Q: The target is a RidA family protein from Actinomycetota, with this sequence: MVQPAGHYELYTTEQGWVFVSGQTGEDGDRLAPDLSAQTAQAIRNIATILEGAGASLEDVKKTTCFLANIDDFAEFNAAYARGMGTAKPARSTVGVAGLPDGALVEIEAWAFLRQ

The starting minibinder has this sequence: SKEGPYAGITKEQAEKLAAALAAVRETKRPLLQLIREYGEEDPALHELVRELLKPLTDAESTLIDALFDYEEAN

A: All structures and binding effects discussed here are model predictions, not experimental findings.

Q: Does L32M+R36Y make the binder stick better to the target?

A: No, it makes predicted binding worse, so the starting design remains the incumbent. Binder L32 rests against target E51 and G54, while binder R36 touches target L113 and hydrogen-bonds to the G54 backbone. The candidate has no reliable placement, so its new contacts are unknown and neither mutation can be singled out.

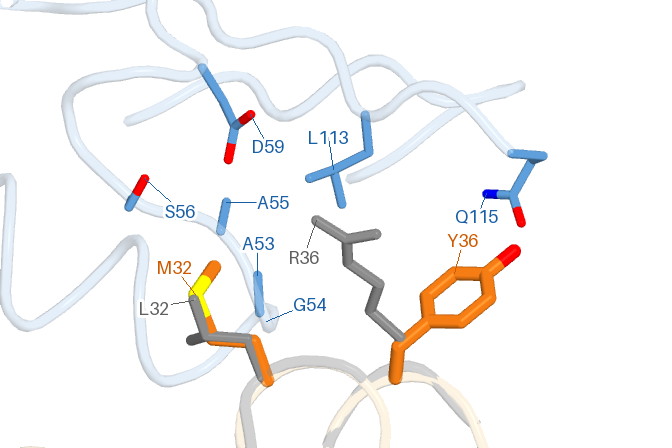
L32M+R36Y is overlaid on the earlier pose near target G54, A55 and L113, with old side chains gray, new ones orange and target residues blue. Here and below, any dashes link polar atoms that lie close in one sampled model; the text follows the consensus of the predictions, so the two can differ.

Q: What does R25Q+I64N do to the strength of the complex?

A: It strengthens the modelled complex, and this candidate becomes the incumbent. Binder Q25 gives up the arginine's salt bridge to target E58 but keeps a hydrogen bond to T86. Binder N64 settles against target G85, which isoleucine only grazed. A polar side chain may suit that loop, though the contacts don't fully explain the gain: binder I35 also loses target A53, and binder E60 now lies near the like-charged target E58.

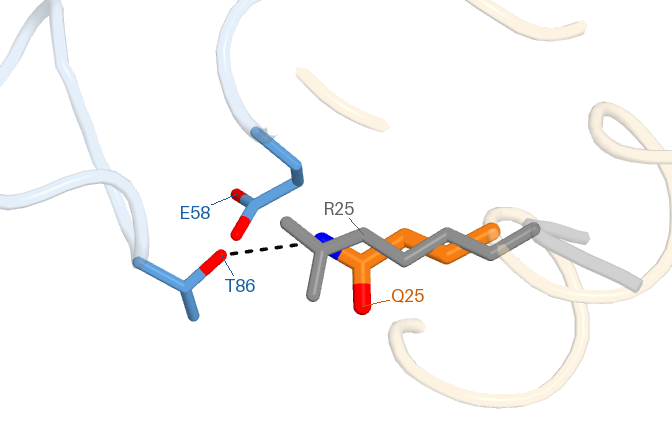
R25Q is shown with target E58 and T86.

Q: Is binding lost with R36W+D65E?

A: Yes, predicted binding declines sharply. In the incumbent, binder R36 lies against target G54 and L113, and binder D65 forms a salt bridge with target R82. A bulky indole or a longer acid might fit poorly, but the candidate's pose is too uncertain to tell.

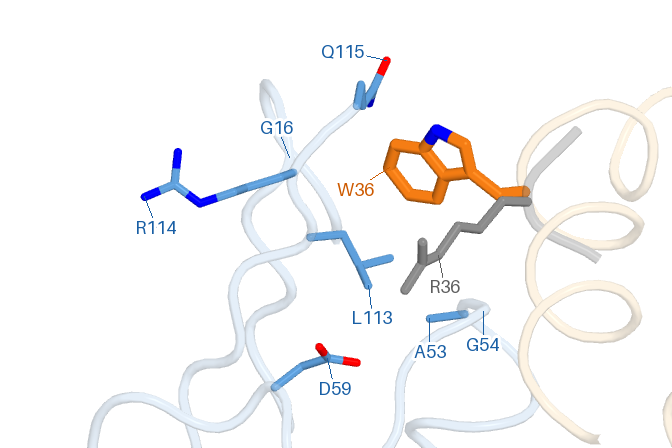
R36W is shown near target G54, L113 and R114.

Q: Does R36V+L53Y make the binder bind the target better?

A: No, it is predicted to bind far worse, with no dependable pose. Valine probably cannot match binder R36's reach to target G54 and L113, and tyrosine may crowd the spot where binder L53 meets target E51. Either could be responsible.

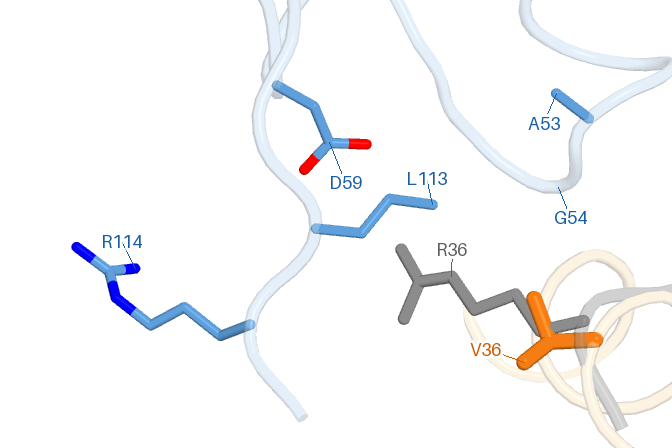
R36V is overlaid on the earlier pose beside target G54, L113 and R114.

Q: Could D65A boost the binder's affinity for the target?

A: Yes, it is expected to boost binding, and it joins the incumbent. Binder position 65, on helix 2, loses its salt bridge to target R82 but still touches that residue. Meanwhile, binder D58 gains a salt bridge to target R44, and binder F68 reaches target A78. The small, helix-favoring alanine may let the whole helix seat better.

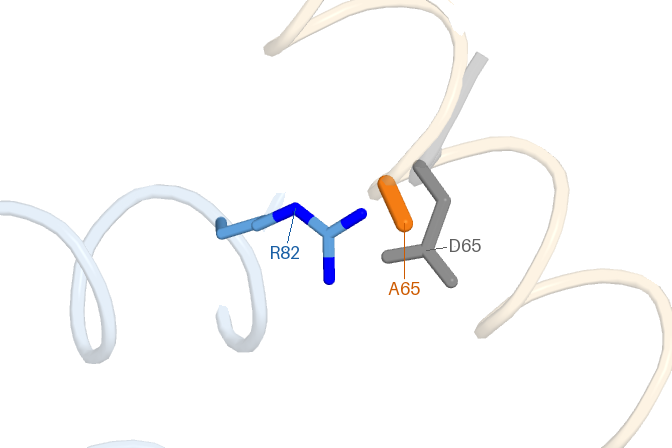
D65A is shown with target R82.

Q: Does L32H+D58R help the binder stick to the target?

A: No, it makes computed binding much worse, and no clear binding mode emerges. Histidine brings polarity where binder L32 covers target E51, G54 and A55. Replacing binder D58 with arginine puts a positive charge opposite its former partner, target R44. Repulsion is plausible, though its share of the loss is unknown.

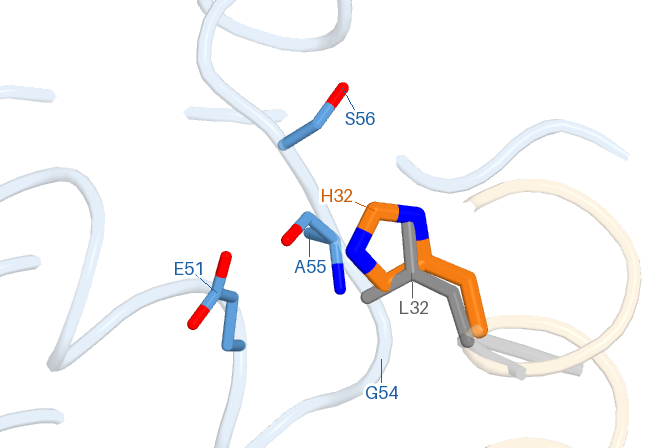
L32H is shown among target E51, G54, A55 and S56.

Q: How does R29E+T57I affect the strength of the complex?

A: It greatly weakens the predicted complex and leaves the pose unresolved. Binder R29 has no steady target contact, whereas binder T57 hydrogen-bonds to target E51. Isoleucine lacks the hydroxyl for that bond, which suggests a cause, although the charge reversal at binder position 29 could also matter.

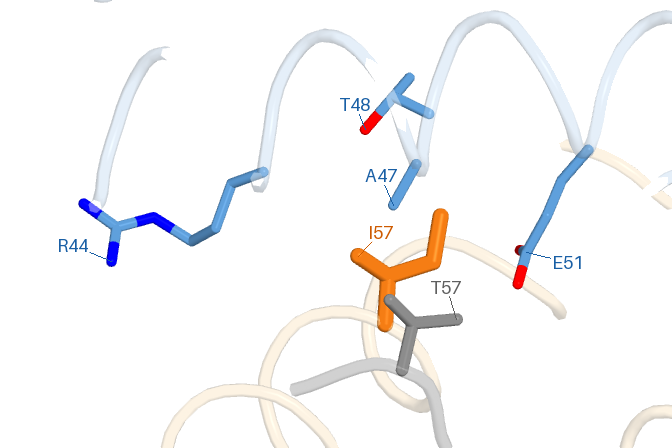
T57I is shown with target R44, A47, T48 and E51.

Q: Is binding lost with Y6W?

A: No, predicted binding is preserved at about the same level, and the incumbent keeps Y6. This binder loop position only brushes target R82 with either ring, so the larger one seems to have little to gain.

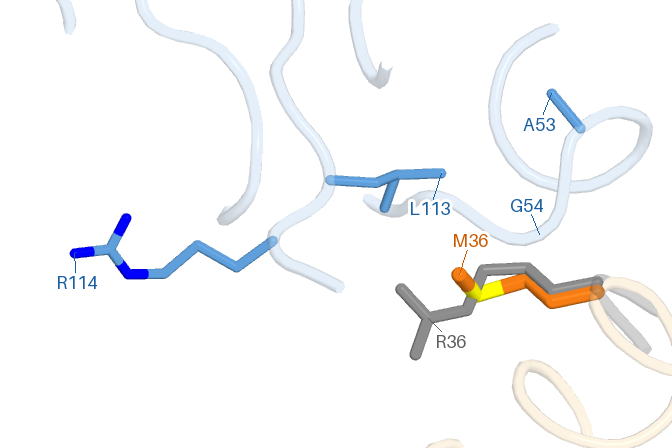
R36M is overlaid on the earlier pose near target G54, L113 and R114.

Q: That candidate follows R36M+D58N in the sequence of trials. Is binding lost with that pair?

A: Yes, computed binding declines steeply, and the binder cannot be placed with confidence. Both mutations remove a charge: binder R36 lies by target G54 and L113 near the chain's end, and binder D58 pairs with target R44. Asparagine cannot keep that salt bridge, but the two effects are not separated. Neither this pair nor Y6W is carried forward.

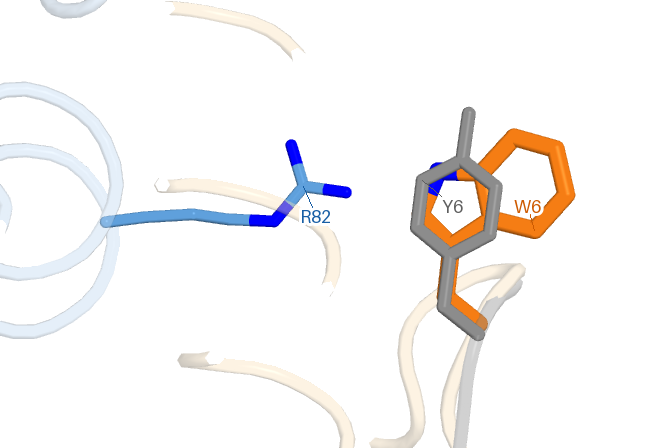
Y6W is shown with target R82.

Q: Could S61F+F68Y boost affinity for the target?

A: Yes, the predicted boost is large, and both mutations enter the incumbent. Binder S61 offered a hydrogen bond to target R44, whereas F61 spreads across target I43, R44, A47 and L57, a largely nonpolar patch. Binder Y68 keeps the phenylalanine's contacts with target A78, A81 and R82. Elsewhere, binder N64 gains a hydrogen bond to the target G83 backbone, and binder R50 slips off target G52. Covering the patch is the likeliest explanation, though neither mutation is tested alone.

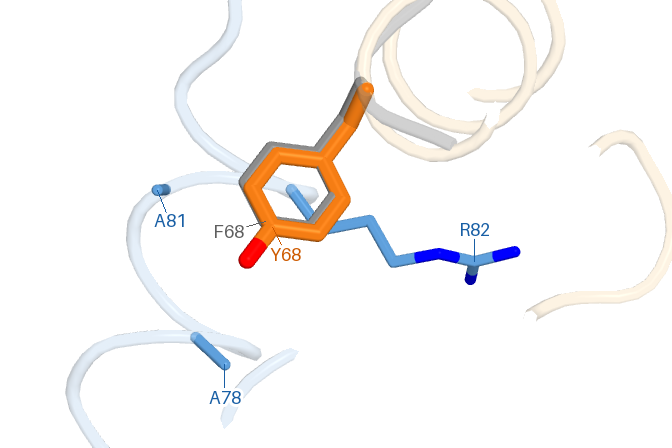
F68Y is shown with target A78, A81 and R82.

Q: Does A65L make the binder stick better?

A: No, it makes modelled binding worse, so alanine stays. Leucine still touches target R82, and binder F61 even gains contact with target G83, so the contacts don't explain the loss. Since alanine also outperforms aspartate, this position may simply favor a small side chain.

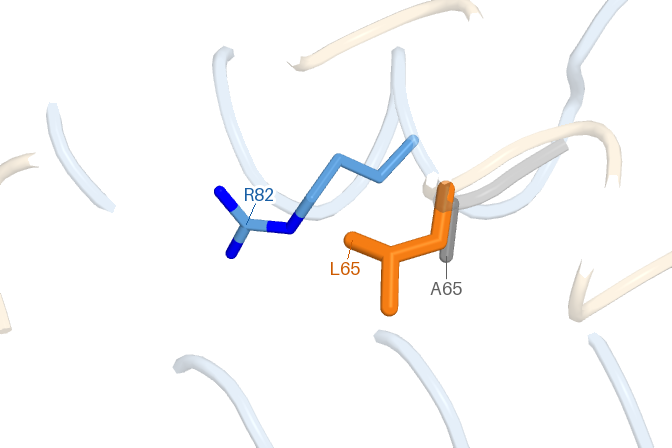
A65L is shown beside target R82.

Q: What does I35R+T57D do to the strength of the complex?

A: It weakens it severely in the prediction, with no trustworthy pose. Binder I35 sits against target G54, where arginine would add length and charge. Binder T57 hydrogen-bonds to target E51, so aspartate would set one acid against another. Both are plausible liabilities.

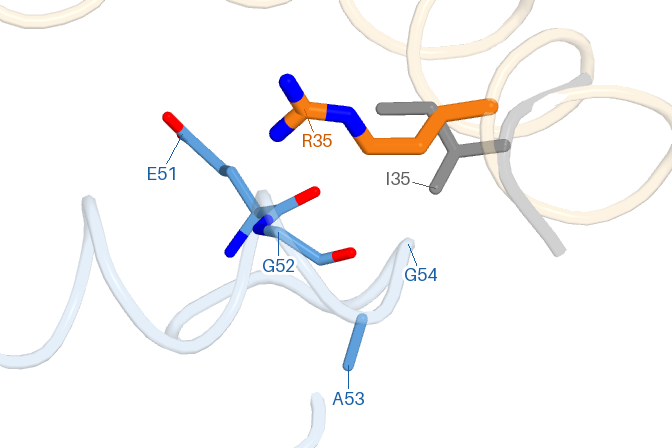
I35R is shown with target E51, G52, A53 and G54.

Q: Is binding lost with R50K+D69Q?

A: Yes, predicted binding declines. Binder R50 hydrogen-bonds to the backbone of target T48 and leans on E51, while binder D69 forms a salt bridge with target R82. Neither replacement holds a steady contact, so the cost could come from either site.

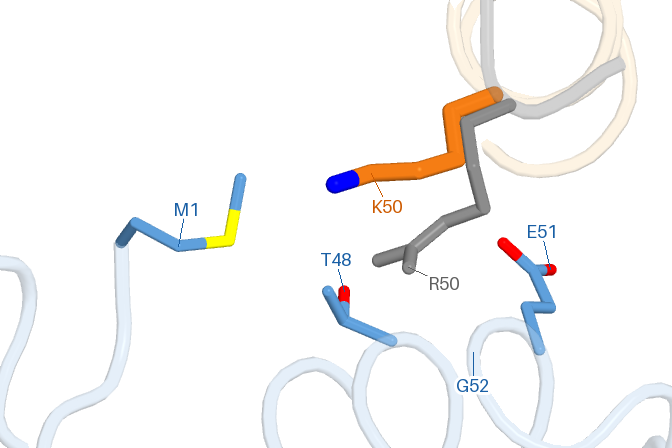
R50K is shown near target T48, E51 and G52.

Q: Does H46K+R50M make the binder bind better?

A: Yes, computed binding goes up, and this candidate becomes the incumbent. Binder K46 keeps the histidine's contact with target G52 and adds a hydrogen bond to its backbone. Binder M50 gives up the bond to target T48 but lies across E51 and G52. Lysine suits the exposed carbonyl at a helix end, and methionine can mold to a shallow surface, so both may contribute.

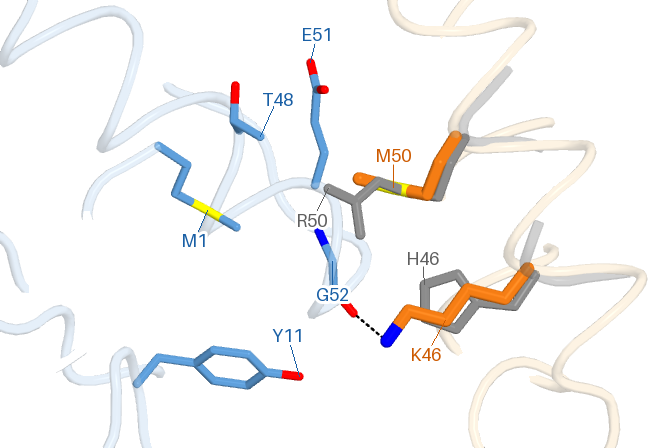
H46K+R50M is shown with target T48, E51 and G52.

Q: Could L53A+Y68S boost affinity?

A: No, it is expected to reduce binding. Binder A53 hardly reaches target E51, which leucine covered, and binder S68 keeps target R82 but loses A78 and A81. Binder Q25 gains contact with target E58, while binder L32 loses target A55. Shrinking both side chains probably sacrifices too much packing.

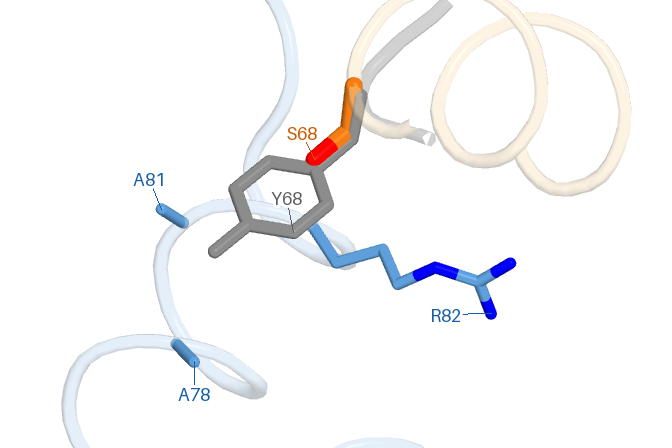
Y68S is shown with target A78, A81 and R82.

Q: Does the binder stick better with R36H+Y68V?

A: No, predicted binding is worse. Binder H36 retains target L113 but loses G54 and the arginine's hydrogen bond to the R114 backbone. Binder V68 falls short of target A78. Binder N64 also loses its backbone bond and binder A65 leaves target R82, although binder F61 picks up target G83. Both replacements seem to lack reach.

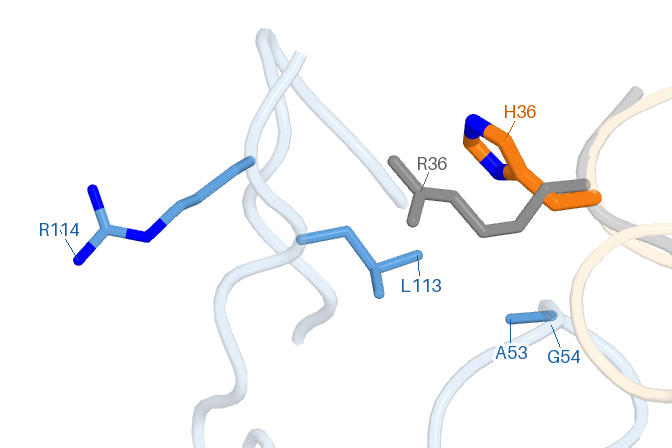
R36H is shown with target A53, G54, L113 and R114.

Q: What does L32A+F61L do to the complex's strength?

A: It weakens the modelled complex. Binder A32 retains only target G54, and binder L61 only target R44, leaving I43, A47 and L57 behind. Binder K28 loses its salt bridge to target E51, and binder T57 fits less closely there. The smaller nonpolar side chains appear unable to fill these sites.

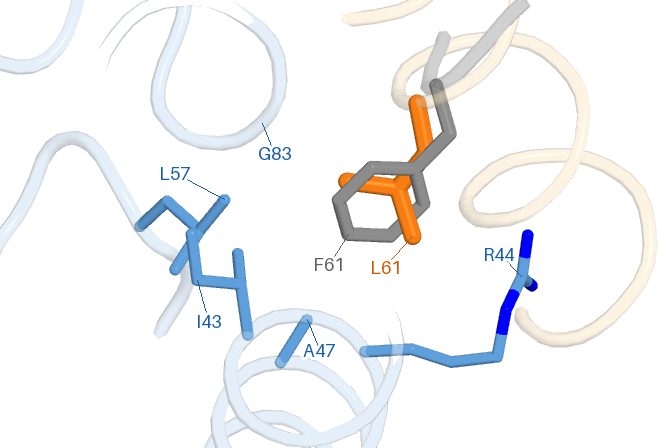
F61L is shown among target I43, R44, A47 and L57.

Q: Is binding lost with I35H+Y68F?

A: Yes, computed binding declines. Binder H35 extends beyond target G54 to A53 and G52 and hydrogen-bonds to the G52 backbone, but binder K46 loses its hold on that same residue. Binder R36 shifts its backbone bond from target R114 to G54, while binder F68 keeps the tyrosine's contacts. Histidine may displace a useful neighbor, though the missing tyrosine hydroxyl could also count.

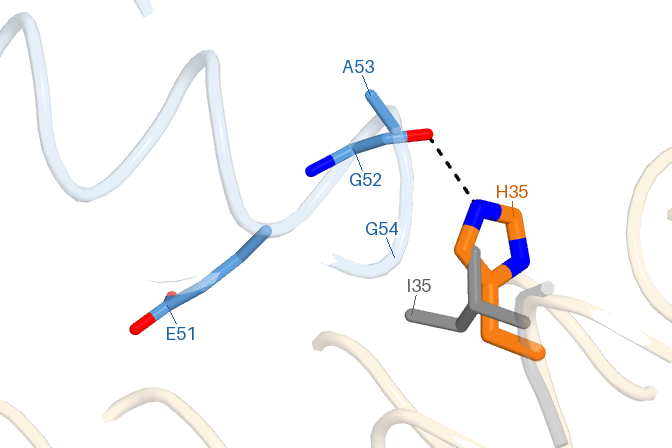
I35H is shown with target E51, G52, A53 and G54.

Q: Which design is best overall?

A: The incumbent carrying R25Q+H46K+R50M+S61F+I64N+D65A+F68Y is predicted to bind far better than the start, with a confidently modelled interface. Its sequence is: SKEGPYAGITKEQAEKLAAALAAVQETKRPLLQLIREYGEEDPALKELVMELLKPLTDAEFTLNAALYDYEEAN

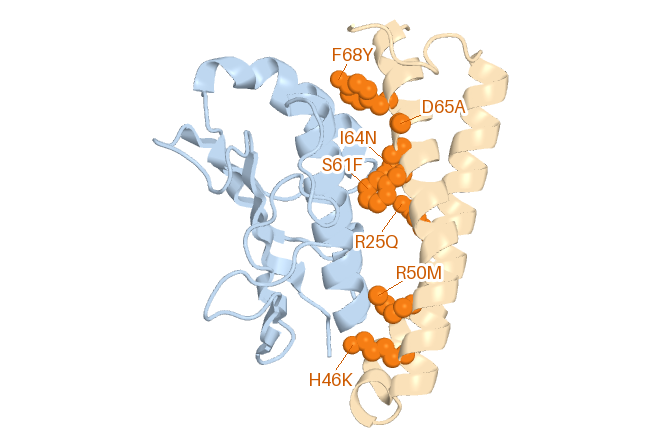
The final complex is shown with the target pale blue, the binder pale orange and side chains that differ from the start as orange spheres.

Q: What does this target want from a binder?

A: The predictions favor aromatic side chains on binder helix 2: F61 over target I43, R44, A47 and L57, and Y68 over target A78, A81 and R82, with a small A65 between them. Binder acids D58 and D69 pair with target R44 and R82. Neutral amides supply hydrogen bonds, from binder N64 to the target G83 backbone and from binder Q25 to target E58 and T86.

Along target E51 to A55, they favor nonpolar cover from binder L32, I35, M50 and L53. Polar partners frame that cover: binder K28 and T57 for target E51, binder K46 for the target G52 backbone, and the long binder R36 for target L113 and R114.

They disfavor enlarging binder A65, and they disfavor candidates that shrink the aromatics or replace binder L32, I35, R36, L53, T57 or D58. Most of those warnings come from paired mutations, so they are less certain for any single position. Extra contact alone is no guarantee of better predicted binding, especially when a neighbor loses its own.